Biochemist: The target is a ricin B lectin domain-containing protein from Agaricineae: MSNSPQIVALPPGVYNIQISGQNVVNPNSNGGQLFVTTASGTEAKQQWLISGNGIMLAMDVGTYSYTDLSQGGTPQQVNRSNVNKIEWIITGVKASSTDSSFTGSIMTNDNSKRYWGLNGNNVQLQDAAATWTFVPA
The starting design is an 82-residue minibinder: SKEVQREYKRLLKAMRILKREVKRIEEMLEKLEEPSVEGKQYKKASEKTVKVLKRKIKETKRELREYREEHGGEEGDDDEDD

A model of the two together, with the target as the first chain:
């Protein structure tokens, strides 16, 4: 009966953060909005270290940047930051029964309980949880 | 130059973060009791992650060494302990 999905902790690791077959990309510029594009397991801009506190560190050699929120706008954007990092809560984590991936949602670590979602290909906050797939890279 | 200094400092910061995460994961693995099926999967994923991070540490050390050689060795003693 271990075939049933169950809630687990997301282990520390380097992941592609995926939705609908597209991966989250570290944009080229400080302050740029995270976006999704065609998945590539070998593309360094699509690799993220997710560590115990939900820290999202882009594994792009030479940039090693974090995620932050836009300082304004409705809804707030999830942006690259070379200097600021925020901690995210990764909730509802379930291990895949067919491969080594996990699913879950990425939520703000504050009282607002807003989640990573998409507007087109751009990553921004939304009120409803979206399901992301964490694929070991 | 100013851009070279920023790049070097970014690589040093990345090195510290990667090493801290390796240490944290290795300490967690030392405390992990012989686990259920789910715990064994968690352990295996964590061990793979350590291997990936150690590879990235080696790559970052090489980049730091190359920067020091290219720019006269300025501020090059920060990573010798690691």
């Amino acid at each position: 009966m271990s075939n049933s999905p169950q809630i687990v902790a997301l282990p520390p690791g380097v992941y592609n953060i995926q939705i609908s077959g597209q991966n989250v990309v570290n944009p080229n510029s400080n302050g740029g909005q995270l976006f999704v594009t065609t998945a590539s397991g070998t593309e360094a801009k699509q690799q993220w270290l997710i560590s115990g506190n939900g820290i999202m560190l882009a594994m792009d050699v030479g940039t090693y940047s974090y995620t932050d929120l836009s300082q304004g706008g409705t809804p707030q954007q999830v942006n690259r930051s070379n200097v600021n990092k925020i901690e995210w809560i990764i909730t509802g984590v379930k291990a895949s029964s067919t491969d080594s991936s996990f699913t879950g949602s990425i939520m703000t670590n504050d009282n607002s309980k807003r989640y990573w979602g998409l507007n087109g290909n751009n990553v921004q906050l939304q009120d409803a949880a979206a399901t992301w797939t964490f694929v070991p890279a | 130059s100013k851009e070279v200094q920023r790049e070097y400092k970014r690589l040093l910061k990345a090195m510290r973060i990667l090493k801290r995460e390796v240490k944290r994961i290795e300490e967690m693995l030392e405390k992990l009791e012989e686990p259920s099926v789910e715990g064994k999967q968690y352990k295996k994923a964590s061990e793979k992650t350590v291997k990936v991070l150690k590879r990235k540490i080696k790559e970052t050390k090489r980049e730091l060494r190359e920067y020091r050689e290219e720019h006269g060795g300025e501020e090059g003693d920060d990573d010798e302990d690691d």
How does it sit?

Structural biologist: Every structure and outcome here is computed, with no experimental confirmation. Two binder helices lie across the target. On the first, K13, A14, I17 and L18 cover target Y64 and Y66, while E21, R24 and I25 reach target L49, S51 and P12. The second runs from target A9–G13 to L49 and M59.

Biochemist: The first step mutates the binder with L11I, E38S and L53E. Beneficial, detrimental or neutral?

Structural biologist: Predicted to be detrimental, with no reliable placement of the binder. L11 and E38 hardly engage the target, but L53 rests against target L49, so a charge at that nonpolar contact is the likeliest cause.

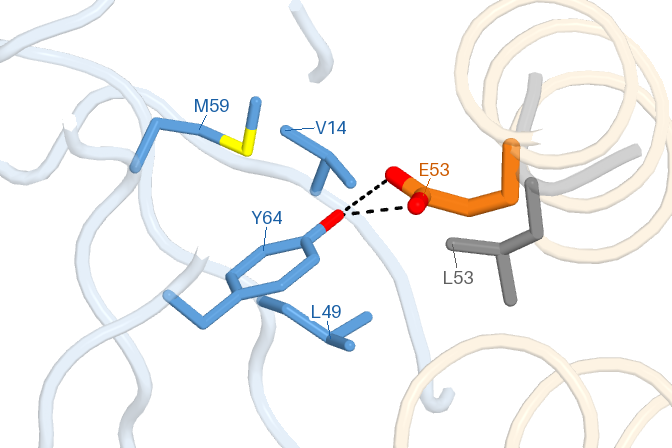
L53E near target V14, L49, M59 and Y64, with the old side chain gray, the new one orange and target residues blue. The close-ups each come from a single predicted structure, whose polar contacts are dashed; the text follows the consensus of the predictions, so the two can differ.

Biochemist: How do T49S and K56V affect the bound state?

Structural biologist: It is greatly stabilised in the model, making this the best design so far. The binder shifts, and its residue 49 trades a backbone hydrogen bond with target P12 for one with V14. Binder V56 keeps lysine's contact with target M59 and adds Y64, while binder R10 and Q41 bond to the backbone of target T63 and D99. Smaller side chains may allow closer seating, though neither mutation is isolated.

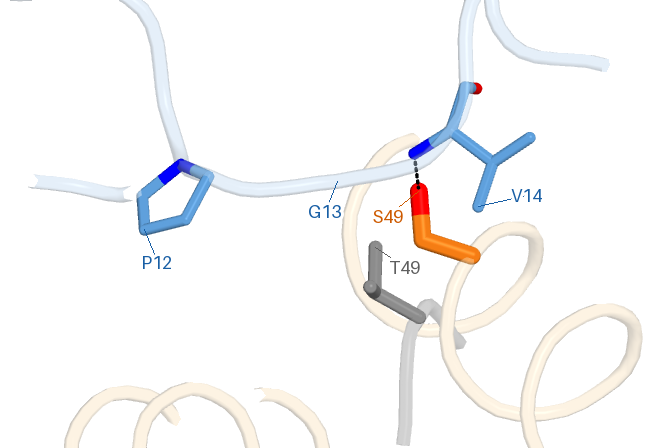
T49S beside target P12, G13 and V14.

Biochemist: With E21K, R24K and Y42L, is binding up, down or flat?

Structural biologist: Sharply down, by prediction, and no dependable pose emerges. Binder E21 lies against target L49 and S51, Y42 against target I7 and P11, and R24 only grazes the surface. The charge reversal or the lost ring could be responsible.

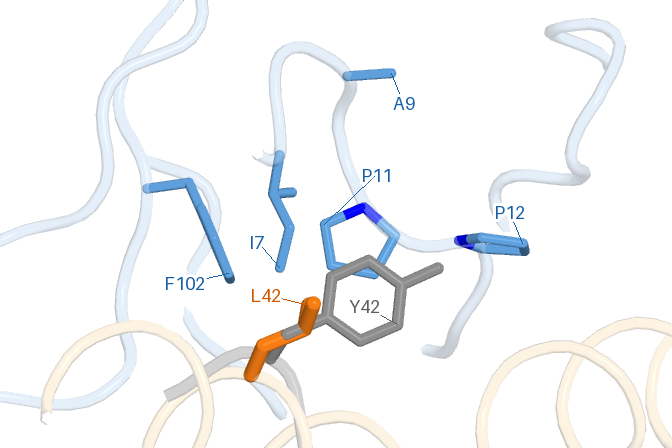
Y42L laid onto the earlier pose, near target I7, A9, P11, P12 and F102.

Biochemist: Are L11K, L18M and K43R affinity-enhancing, affinity-reducing or neutral?

Structural biologist: Affinity-enhancing in the model, and all three carry forward. Binder residues 11 and 18 still touch target Y64 and M59 respectively, and 43 stays off the target. Binder R10 gains a backbone bond to target Y64 and Q41 nestles against target D99 and S100, although V56 leaves Y64. The benefit may be indirect.

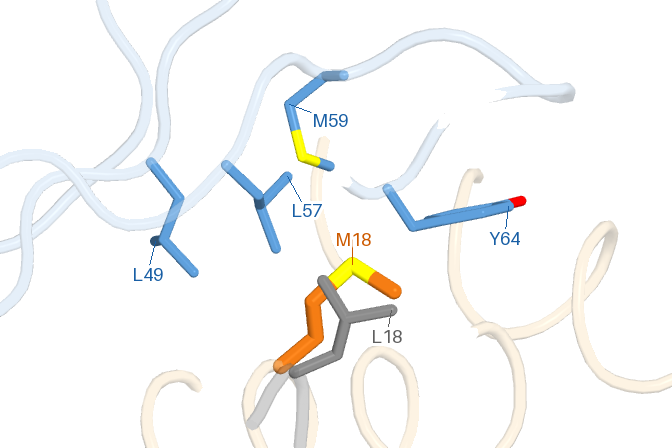
L18M among target L49, L57, M59 and Y64.

Biochemist: What do A45E and L53Y do to binding strength?

Structural biologist: Predicted strength decreases steeply, and the complex cannot be placed with confidence. Binder A45 sits against target P136, and L53 against target V14 and L49. Those nonpolar spots probably accommodate a charge or a bulky ring poorly.

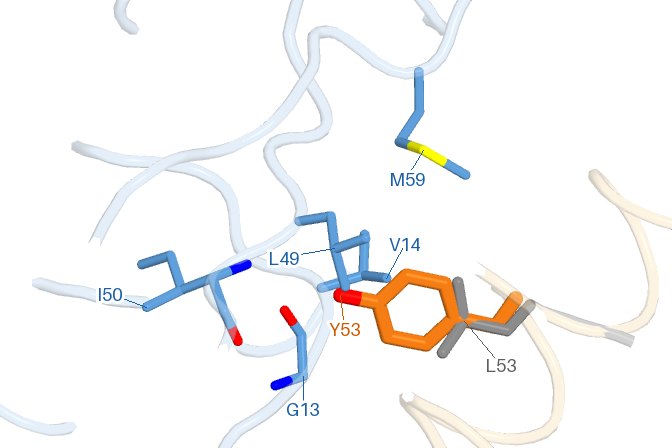
L53Y laid onto the earlier pose, near target G13, V14, L49, I50 and M59.

Biochemist: Do I17F and Y42I improve, impair or maintain binding?

Structural biologist: They likely improve it, the model says, giving a new best design so far. Where isoleucine only brushes target L49 and Y66, binder F17 spreads over L49, S51, I55, L57 and Y66. Binder I42 keeps target P11 and F102 but gives up V8 and a backbone bond to A9. The ring filling a largely hydrophobic patch is the plausible gain, though the mutations come together.

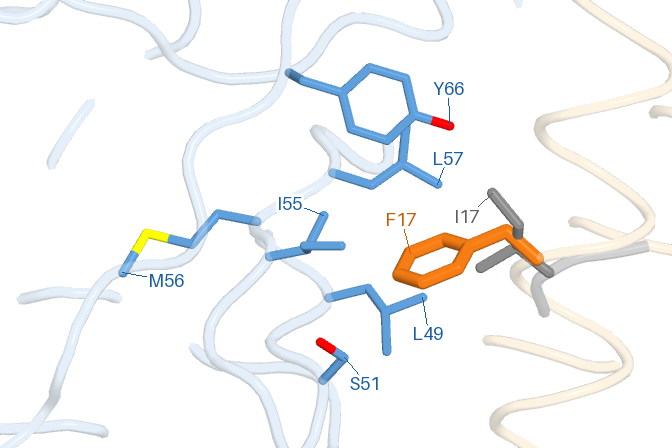
I17F against target L49, S51, I55, M56, L57 and Y66.

Biochemist: Which label fits E7Q with V52S?

Structural biologist: Neutral, as computed, so neither is kept. Binder residue 7 stays clear of the target. Serine 52 preserves valine's contact with target V14 and adds a backbone bond to A137, perhaps offset by binder R10 losing its bond to Y64.

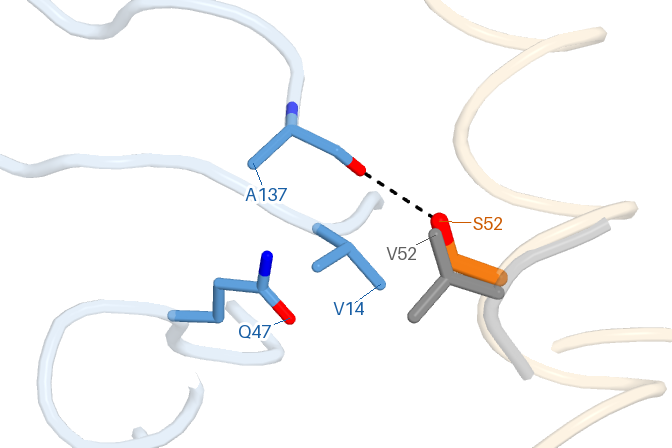
V52S near target V14, Q47 and A137.

Biochemist: What happens to the bound state with R10Y, A45L and T60I?

Structural biologist: It is strongly destabilised in the prediction. Binder residue 10 loses its backbone bonds to target T63 and Y64, and residue 60 its bond to Y64. Binder L45 reaches beyond target P136 to P11 and Y15, but the extra nonpolar contact apparently cannot compensate.

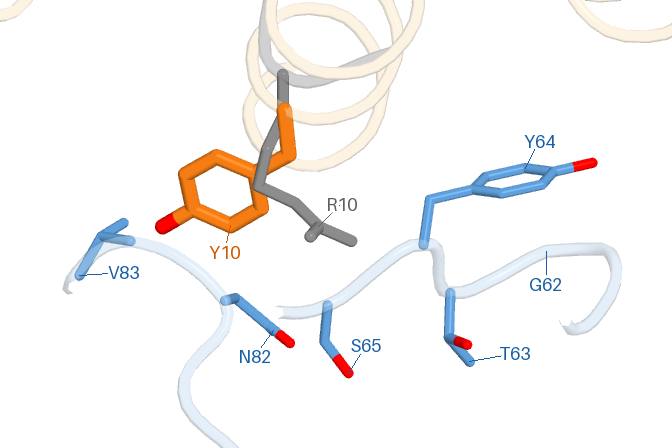
R10Y beside target G62–S65, N82 and V83.

Biochemist: Up, down or flat for E7N and M28L?

Structural biologist: Predicted binding is flat, and the best design so far stands. Binder residue 7 again makes no lasting contact. Residue 28 goes from resting against target P11 to skimming P12, suggesting this contact matters little.

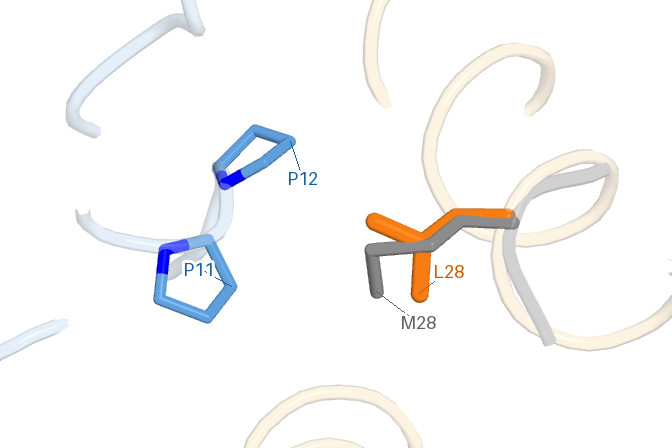
M28L near target P11 and P12.

Biochemist: How would you classify R10F with S49Y?

Structural biologist: Strongly affinity-reducing in the model, with no trustworthy pose. Phenylalanine cannot make binder R10's hydrogen bonds, and tyrosine probably lacks room where binder S49 hugs target G13 and V14.

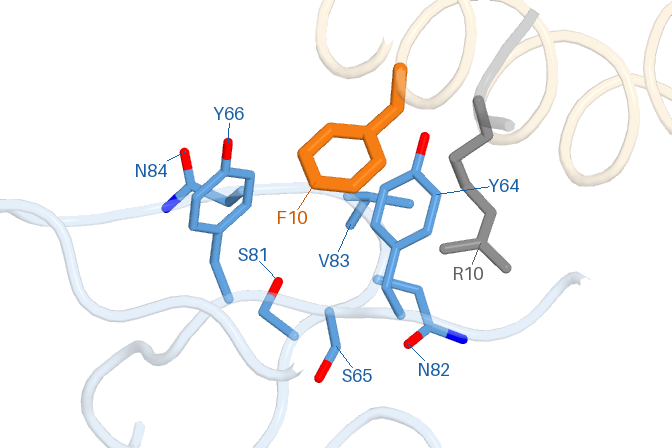
R10F near target Y64–Y66 and S81–N84.

Biochemist: And binding strength with R10H, A14Y and E21Q?

Structural biologist: It is predicted to decrease greatly. Binder H10 touches target Y64 without arginine's bonds, and Q21 keeps target L49 but loses S51. Binder Y14 adds a backbone bond to target A58, yet F17 slips off target S51 and Y66, perhaps displaced by that added bulk.

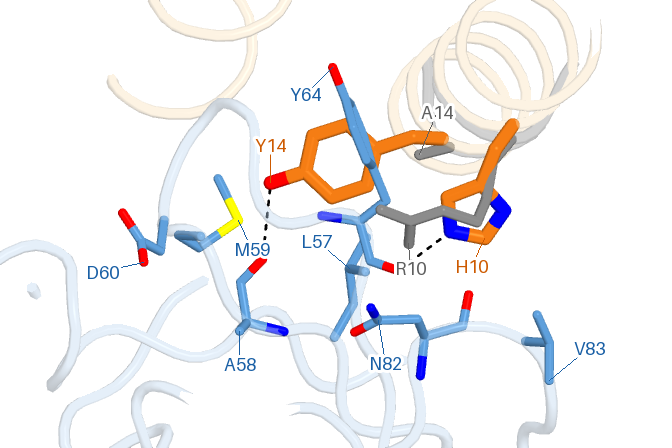
A14Y and R10H near target L57–D60, Y64, N82 and V83.

Biochemist: What is your estimate for I42F and G73L?

Structural biologist: They likely maintain binding, by the model, and are not adopted. Binder F42 holds target P11 but loses F102, and binder loop residue 73 stays away from the target. Binder M28 gains target P12, while Q41 and T60 lose bonds to target S96 and Y64.

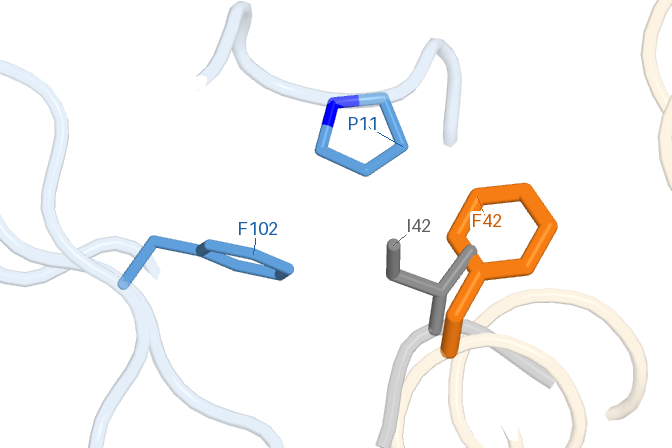
I42F beside target P11 and F102.

Biochemist: Is I42Q with G73L beneficial, detrimental or neutral?

Structural biologist: Neutral in the prediction, so I42 stays. The contacts change just as with phenylalanine. Since a polar side chain does about as well, touching target F102 seems dispensable.

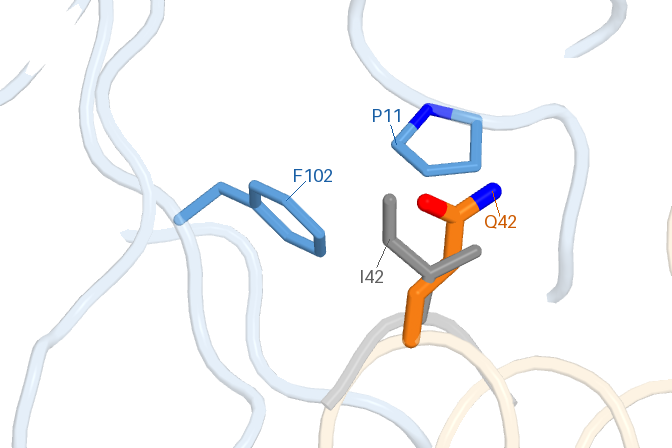
I42Q beside target P11 and F102.

Biochemist: How does the bound state respond to I42R and S49T?

Structural biologist: It is heavily destabilised in the model, and the binder finds no convincing position. Arginine brings a charge toward target P11 and F102, while threonine's extra methyl may crowd target G13 and V14. That fits the earlier gain with serine, without proving the cause.

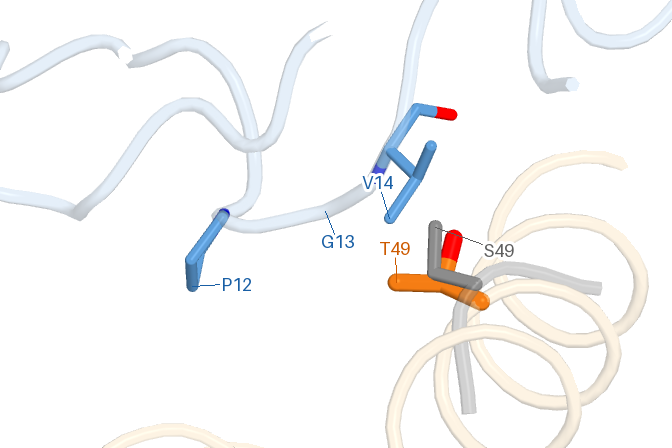
S49T laid onto the earlier pose, beside target P12, G13 and V14.

Biochemist: Which way does binding go with K11Y, F17D and I42Y?

Structural biologist: Far down, as computed. Binder Y11 adds target G62, and Y42 loses target F102. Binder D17 hydrogen-bonds to target Y66 but abandons the rest of phenylalanine's patch, which is probably the main cost.

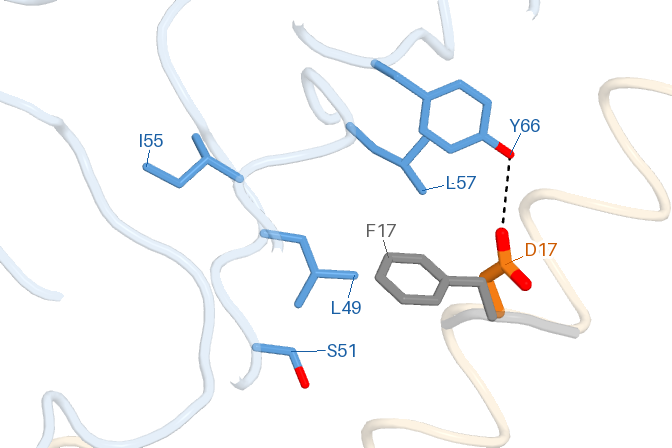
F17D near target L49, S51, I55, L57 and Y66.

Biochemist: How do you class I25G with I42W?

Structural biologist: Markedly affinity-reducing, by prediction. Binder residue 25 loses target P12, and glycine may also loosen the helix. Binder W42 loses target F102 and scarcely reaches P11, while R10, F17 and M18 shed contacts farther away.

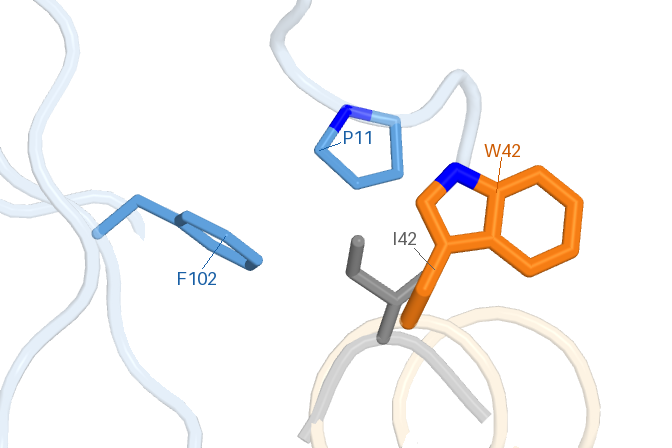
I42W near target P11 and F102.

Biochemist: What do E21L, I42Y and R55D do to binding strength?

Structural biologist: Modelled strength decreases a great deal. Binder residue 21 swaps target L49 and S51 for P12, residue 42 loses target F102, and residue 55 loses a faint touch with target Q47. Binder F17 also leaves target I55 and L57, which may explain much of the drop.

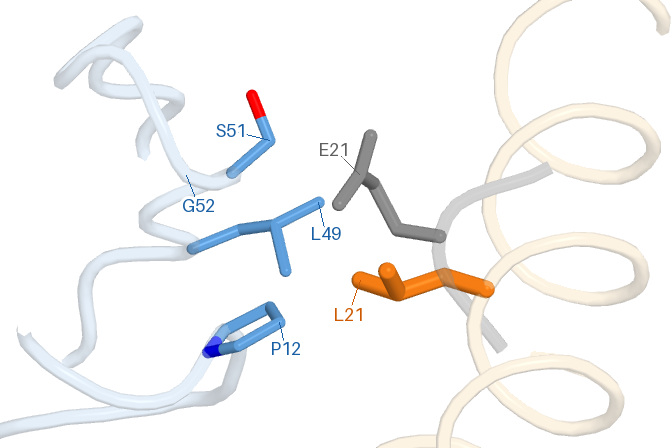
E21L near target P12, L49, S51 and G52.

Biochemist: Which design is best overall?

Structural biologist: The one carrying L11K, I17F, L18M, Y42I, K43R, T49S and K56V, with a confidently modelled interface and a far better prediction than the start: SKEVQREYKRKLKAMRFMKREVKRIEEMLEKLEEPSVEGKQIRKASEKSVKVLKRVIKETKRELREYREEHGGEEGDDDEDD

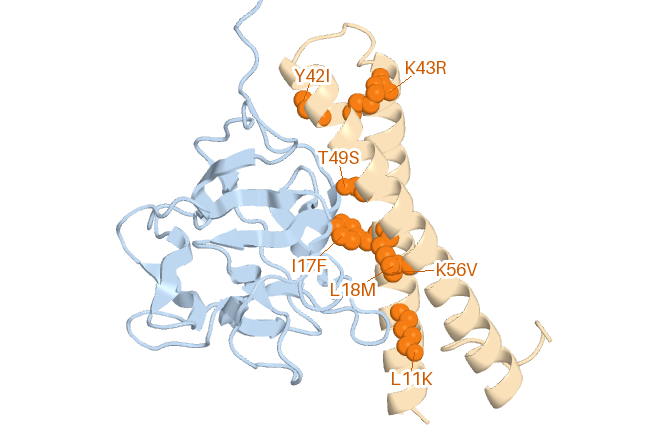
The whole final complex, with the target pale blue, the binder pale orange and side chains that differ from the start as orange spheres.

Biochemist: So what does this target want from a binder?

Structural biologist: The predictions favor nonpolar cover for its strands, with hydrogen bonds to the neighbouring loops. That means an aromatic ring at binder 17 over target L49, I55, L57 and Y66, and aliphatic side chains at binder 25, 53 and 56 against target P12, V14, L49 and M59. Binder 14, 45 and 49 seem best kept small, with serine at 49 bonding to the target V14 backbone. Arginine at binder 10 and threonine at 60 secure target Y64, and glutamate is the favored choice at binder 21. Binder 7, 28, 52 and 73 tolerate the changes tried, and 42 accepts isoleucine, phenylalanine or glutamine.

The predictions argue against charge at binder 17, 45 or 53, bulk at the small positions, and replacing R10 with a ring. Mutations always come in groups here, so each single-position preference remains an inference.